Biochemist: The target is the HTH hxlR-type domain-containing protein from Euryarchaeota archaeon, and a minibinder is being designed against it.
Target sequence: MDNLSTEVCDPRYGEVDNILEQLTKSKALHILMILDRSNRPVRFSELKDILDAPSTTVSRRLKELEDCDLIQREKDDEGRLTLYGPTEDTESLSPIMELLFDWVSVRFERNGE
Starting binder sequence: SDAVREAYQNRAKETYYDLFRRQLGYRNLKDLIELKRIFKRHQRRIYKATSPAEFKAIYEEFVREARAFVEAAIERALAEQ

Predicted complex (target, then binder):
């Protein structure tokens, strides 16, 4: 048992678990994909309208995603409006997210034949 | 002006996704990430630019850089086989 655990143990499992815990919260991936695919940083009201979710849920997810450095706050050119955009970490995650959505699409097509 | 900026943003995004799909057969994550970063750098430049001539010039620069990068990445992947 100990030898088998050592041979298959990868310390990155803990790191993967931590990021997945964040990404699997309600609306977290949806927010990231919206920001990642957007041509520009996005206002809170725009996110709320797209998500069709309670303001408190969207606000909490944004703070959590900011705290783990997946999104960042910006101001518009006039310094008045808070905008949200992806960080470089989300940019590096983007190909993985796109492949996940592709995989789900393929899986759905086979199941719905 | 905003509408023209949006049009070039959308052209750049379409080009990025086309090139992303061409790269998928070669499955080099570092190269997929770099293509995304090339796209985002130019997208941010178009966002901050103020004239249609600038939108167009940045879009054309992006297309040239992104296509050259993908071609080189595919050649490297084939050479490793």
């Amino acid at each position: 048992m100990d030898n088998l655990s050592t041979e298959v143990c990868d310390p990155r499992y803990g790191e993967v678990d931590n990021i997945l815990e964040q990404l699997t919260k309600s609306k977290a991936l949806h927010i990231l994909m919206i920001l990642d695919r957007s041509n520009r940083p996005v206002r809170f009201s725009e996110l709320k309208d797209i998500l069709d979710a309670p303001s408190t849920t969207v606000s909490r997810r944004l703070k959590e995603l900011e705290d783990c450095d997946l999104i960042q706050r910006e101001k518009d050119d006039e310094g008045r409006l808070t905008l949200y955009g992806p960080t470089e970490d989300t940019e590096s995650l983007s190909p993985i997210m796109e492949l996940l959505f592709d995989w789900v699409s393929v899986r759905f097509e086979r199941n719905g034949e | 002006s905003d509408a023209v900026r949006e049009a070039y943003q959308n052209r750049a995004k379409e080009t990025y996704y086309d090139l992303f799909r061409r790269q998928l057969g070669y499955r080099n994550l570092k190269d997929l990430i770099e293509l995304k970063r090339i796209f985002k750098r130019h997208q941010r430049r178009i966002y901050k630019a103020t004239s249609p001539a600038e939108f167009k010039a940045i879009y054309e620069e992006f297309v040239r850089e992104a296509r050259a990068f993908v071609e080189a990445a595919i050649e490297r992947a084939l050479a490793e086989q």
Every structure here is predicted, and every verdict on binding is calculated from those predicted interfaces rather than measured. The first mutation puts alanine in place of Tyr47, on the binder's second helix. How does it fare?

Structural biologist: It is disfavored by the calculation, so the starting design remains the working design. There, Tyr47 lies against Arg40 and Pro41 in a loop of the target. The alanine mutant gives no confidently placed complex, so its contacts can't be read. A likely reason is size: alanine is too small to cover that loop.

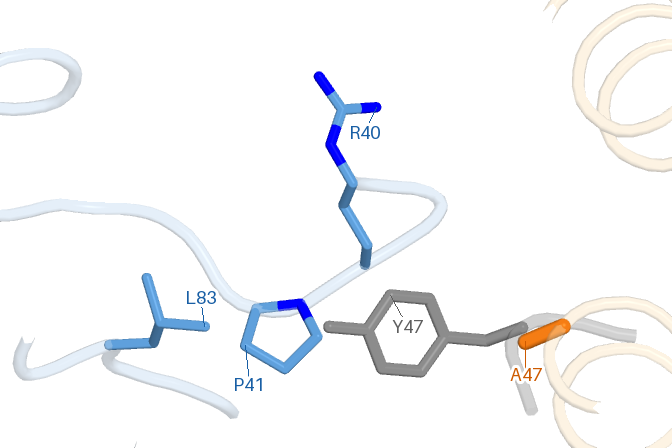
Alanine in place of the binder's Tyr47, with the old side chain in gray, the new one in orange and the target's Arg40, Pro41 and Leu83 in blue. Here and below, any dashes link polar atoms that lie close in one sampled model; a bond that most other predictions lack is treated as absent in the text.

Biochemist: What about glutamate in place of Asp2, near the start of the binder's first helix?

Structural biologist: The calculation neither favors nor disfavors it, and the working design stays as it is. Neither side chain has a steady contact with the target. The mutation keeps the negative charge and adds only a little length, which probably matters little so far from the interface. Elsewhere, the binder's Lys36 loses its packing against the target's Glu91, with no visible effect on the verdict.

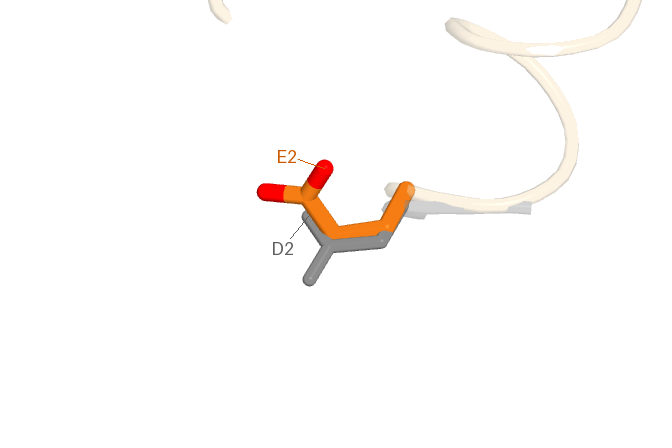
Glutamate in place of the binder's Asp2, with no target residue close enough to be drawn.

Biochemist: Back to position 47, this time with phenylalanine in place of Tyr47. That removes only the hydroxyl.

Structural biologist: The verdict is neutral, and the tyrosine is kept. Phenylalanine rests against the target's Arg40 and Pro41 just as tyrosine does. The hydroxyl makes no recorded contact in the working design, so its loss plausibly costs nothing while the ring still covers the loop.

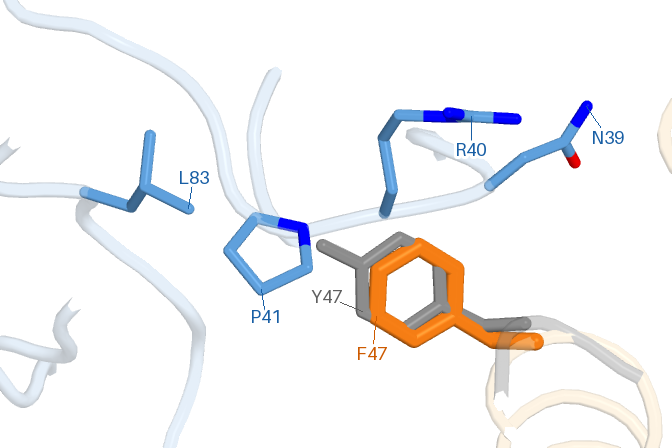
Phenylalanine in place of the binder's Tyr47, with the target's Asn39, Arg40, Pro41 and Leu83.

Biochemist: And glycine in place of Arg44, one helical turn before Tyr47?

Structural biologist: Disfavored by the calculation, so Arg44 stays. In the working design it forms a salt bridge with the target's Glu91, on a helix. Glycine has no side chain to offer that acid, and the mutant's complex isn't predicted with confidence. The lost charge pairing is the simplest explanation.

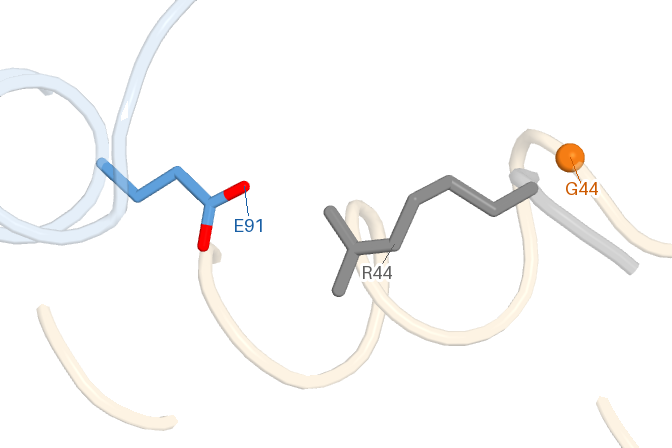
Glycine in place of the binder's Arg44, laid onto the earlier design's pose, with the target's Glu91.

Biochemist: Gln43 is next to it. What does leucine do there?

Structural biologist: It makes no real difference to the calculation, and the glutamine is retained. Gln43 hydrogen-bonds to the target's Asn39 and to the backbone of Ser38, and also packs against Asn39. Leucine keeps only the packing. Perhaps that remaining contact, along with the polar binder residues already gathered around Asn39, makes up for the missing hydrogen bonds.

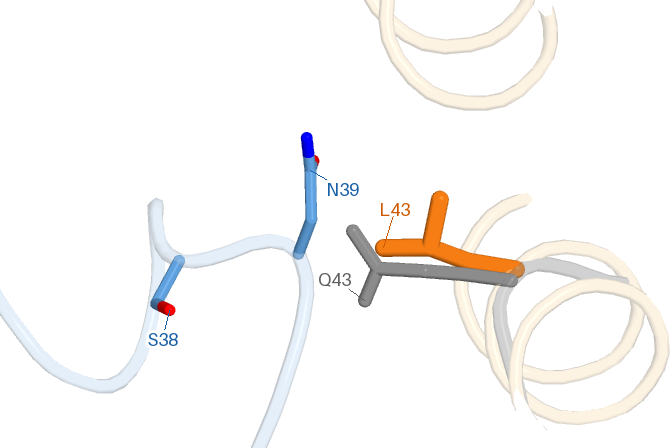
Leucine in place of the binder's Gln43, with the target's Ser38 and Asn39.

Biochemist: Now a subtle mutation: leucine in place of Ile33, also on the second helix. Both are greasy and similar in size.

Structural biologist: Even so, the calculation disfavors it, and the isoleucine stays. Ile33 sits against the target's Ser92. With leucine, the complex is no longer placed confidently, so there are no new contacts to compare. Since size and polarity hardly change, the different branching of the side chain is the likeliest culprit, which would suggest a close fit here.

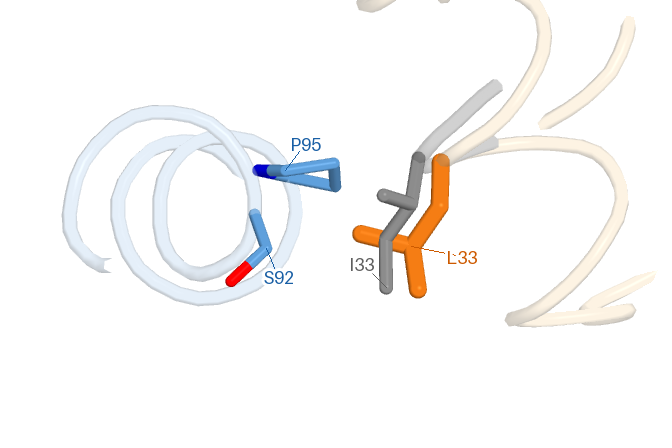
Leucine in place of the binder's Ile33, with the target's Ser92 and Pro95.

Biochemist: On the first helix, how about isoleucine in place of Thr15?

Structural biologist: This mutant is favored by the calculation and becomes the working design. The contacts don't say why: neither threonine nor isoleucine steadily touches the target, and no other contact changes. Any benefit must be indirect.

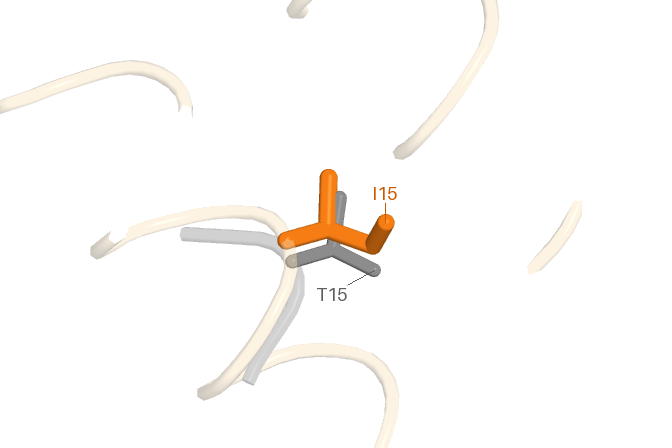
Isoleucine in place of the binder's Thr15, with no target residue close enough to be drawn.

Biochemist: With Ile15 in place, consider histidine in place of Tyr17, on the same helix.

Structural biologist: The calculation disfavors that one, so Tyr17 remains. The tyrosine both hydrogen-bonds to the target's Glu98 and packs against it. Histidine only grazes Glu98. It is a smaller ring, and probably doesn't fill the same space. Lys36 again loses its packing on Glu91, but that also happens in mutants with a neutral verdict, so it is a poor explanation.

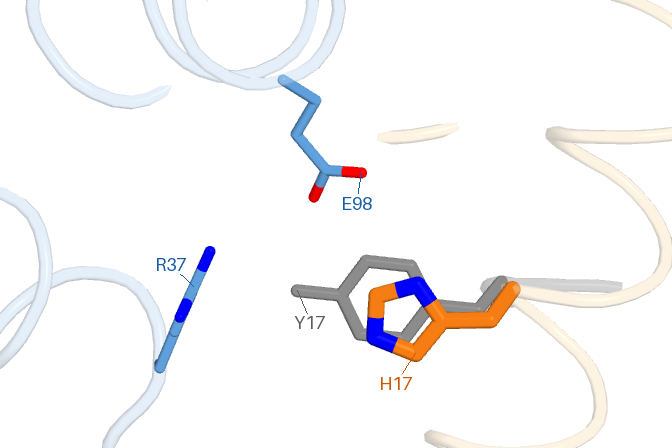
Histidine in place of the binder's Tyr17, with the target's Arg37 and Glu98.

Biochemist: What happens with a full charge reversal, glutamate in place of Lys30, at the second helix?

Structural biologist: Nothing that the calculation registers, and the lysine is kept. Neither residue has a steady target contact. Position 30 is presumably too remote for its charge to count for much.

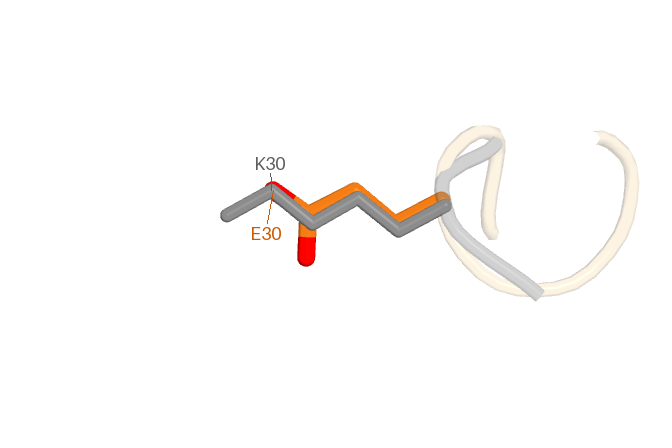
Glutamate in place of the binder's Lys30, with no target residue close enough to be drawn.

Biochemist: Another charged residue, then: asparagine in place of Arg22, on the first helix.

Structural biologist: This mutant is strongly favored by the calculation, and it becomes the working design, carrying Ile15 and Asn22. The contacts offer no explanation. Neither arginine nor asparagine steadily touches the target, and the interface even loses some contacts: Glu6's hydrogen bond to Asn39, and Gln43's packing on Asn39 and hydrogen bond to the backbone of Ser38. The mutation does remove a positive charge, but whether that is the cause can't be told.

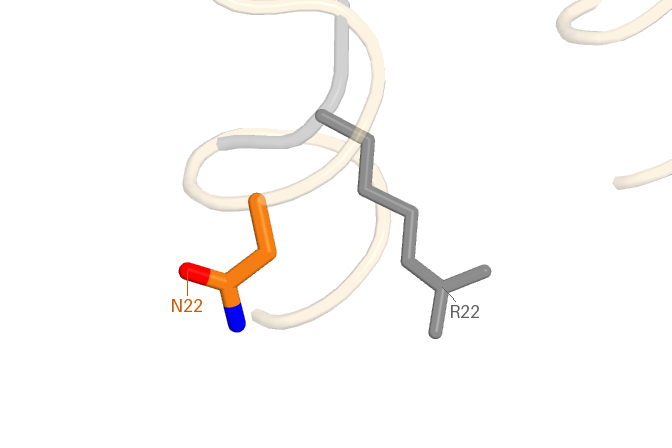
Asparagine in place of the binder's Arg22, with no target residue close enough to be drawn.

Biochemist: Tyr17 faces an acid, Glu98. Does arginine in its place do the job?

Structural biologist: It is disfavored by the calculation, and the tyrosine stays. Despite its matching charge, arginine settles into no steady contact with the target, so both the hydrogen bond and the packing on Glu98 disappear. Histidine weakens the same contacts, which suggests that position 17 depends on tyrosine's particular mix of ring and hydroxyl.

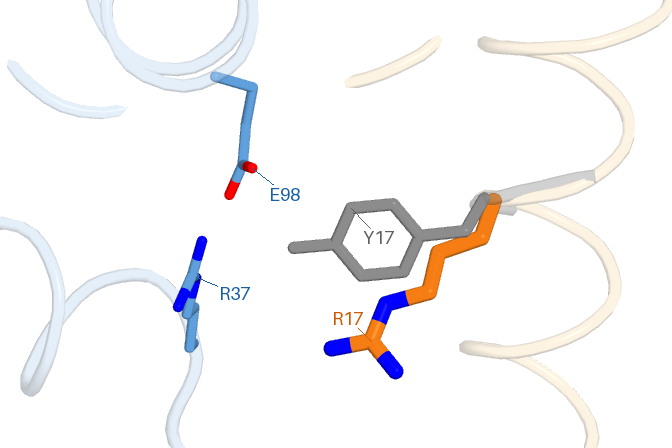
Arginine in place of the binder's Tyr17, with the target's Arg37 and Glu98.

Biochemist: Position 47 once more, with a small polar residue: asparagine in place of Tyr47.

Structural biologist: The calculation is indifferent, and Tyr47 is kept. Asparagine gives up the packing on Arg40 and Pro41 but hydrogen-bonds to the backbone of the target's Asn39. Around it, Glu6 gains a hydrogen bond to Asn39 and a salt bridge with Arg40, while Gln9 and Gln43 each lose a hydrogen bond at Asn39, and the binder's Arg21 comes near the target's like-charged Arg37. The new polar contacts may offset the lost packing, an option alanine's side chain doesn't have.

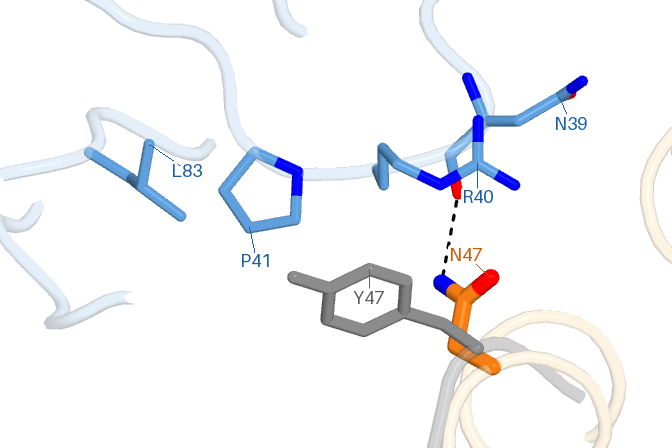
Asparagine in place of the binder's Tyr47, with the target's Asn39, Arg40, Pro41 and Leu83.

Biochemist: What about trimming a greasy residue: alanine in place of Leu32, on the second helix?

Structural biologist: The trimmed mutant is favored by the calculation and becomes the working design, now with Ile15, Asn22 and Ala32. Leucine packs against the target's Pro95, and alanine still does. Perhaps the smaller side chain simply fits better beside the proline. Arg21 also ends up near Arg37, a like-charge approach that wouldn't be expected to help.

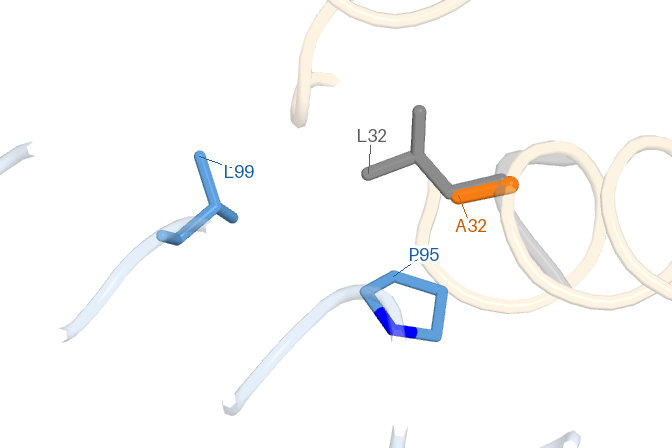
Alanine in place of the binder's Leu32, with the target's Pro95 and Leu99.

Biochemist: Lys36 has come up several times. Suppose leucine replaces it.

Structural biologist: That is strongly disfavored by the calculation, and the lysine stays. Lys36 forms a salt bridge with the target's Asp36, hydrogen-bonds to Ser94, and packs against Ser94 and Glu91. Leucine keeps the packing but can't make the polar contacts. The binder's Lys40 picks up a salt bridge with Asp36, evidently not enough to compensate. An uncharged side chain among acids is the probable problem.

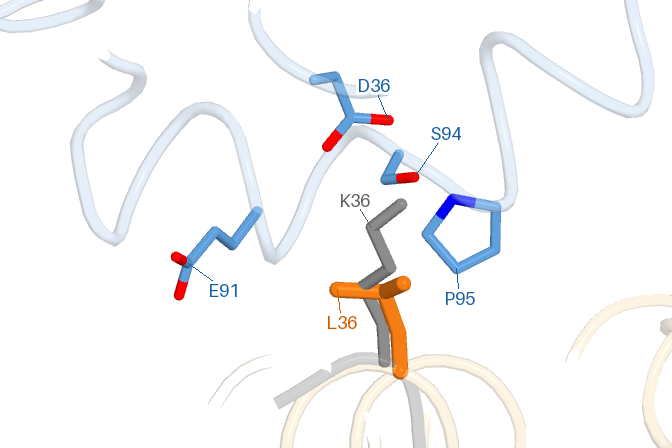
Leucine in place of the binder's Lys36, with the target's Asp36, Glu91, Ser94 and Pro95.

Biochemist: And isoleucine in place of Lys48, further along that helix?

Structural biologist: The verdict barely moves, and Lys48 is retained. Neither side chain steadily touches the target. Nearby, Arg44 swaps its salt bridge with Glu91 for one with the target's Glu74. One acid in exchange for another may be why the calculation sees little change.

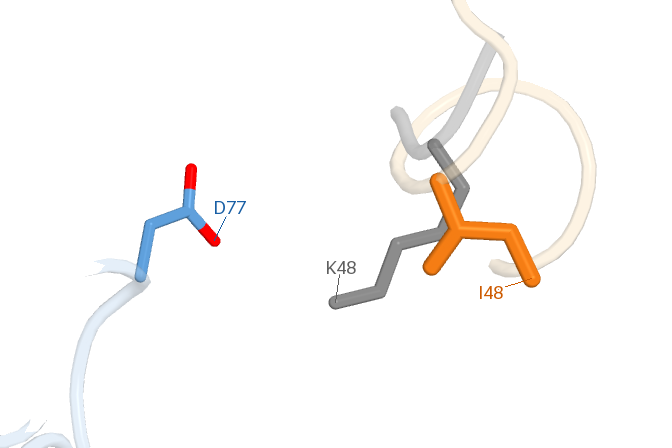
Isoleucine in place of the binder's Lys48, with the target's Asp77.

Biochemist: How does threonine in place of Glu6, on the first helix, compare?

Structural biologist: It comes out level with the working design, which is left unchanged. Glu6 has only marginal contact with the target's Asn39 here, and so does threonine. With so little at stake, a change of charge and size would be expected to pass unnoticed.

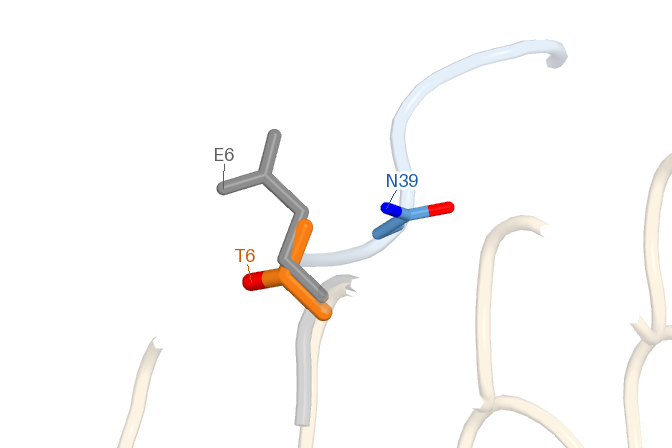
Threonine in place of the binder's Glu6, with the target's Asn39.

Biochemist: Which design stands at the end?

Structural biologist: The one carrying isoleucine at 15, asparagine at 22 and alanine at 32. The calculation strongly favors it over the starting design, and its interface is predicted with confidence.
Final binder sequence: SDAVREAYQNRAKEIYYDLFRNQLGYRNLKDAIELKRIFKRHQRRIYKATSPAEFKAIYEEFVREARAFVEAAIERALAEQ

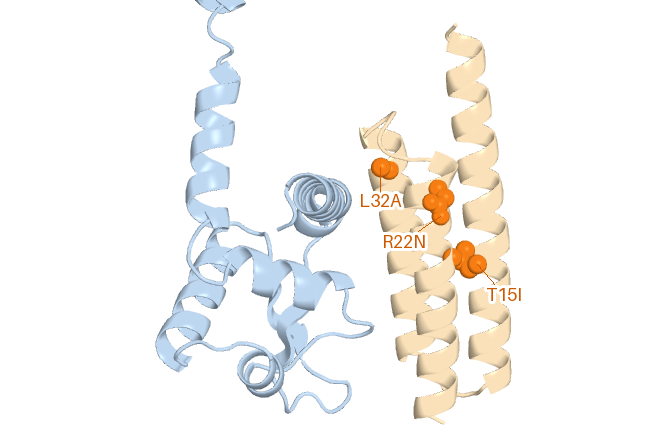
The whole final complex, with the target in pale blue, the binder in pale orange, and the side chains that differ from the start as orange spheres.

Biochemist: So what does this target want from a binder?

Structural biologist: The predictions favor positive charge facing its acids. Lys36 should stay a lysine, reaching Asp36 and Ser94, since greasy packing alone doesn't replace it. Arg44 needs to pair with an acid, and glycine there is best avoided. Tyr17 should remain tyrosine against Glu98, as neither histidine nor arginine substitutes for it.

Among the greasy contacts, Ile33 beside Ser92 doesn't tolerate leucine, whereas a small alanine at 32 suits Pro95. Position 47 needs either a ring over Arg40 and Pro41 or a side chain that can hydrogen-bond near Asn39, but not alanine. Around Asn39, positions 6 and 43 look forgiving. Gln9, Asn10 and Lys13 also make hydrogen bonds there, though no mutation tests them.

Finally, positions without target contact can still matter. Isoleucine at 15 and asparagine at 22 are both favored for reasons the contacts don't reveal, so they are better treated as observations about this binder than as rules about the target.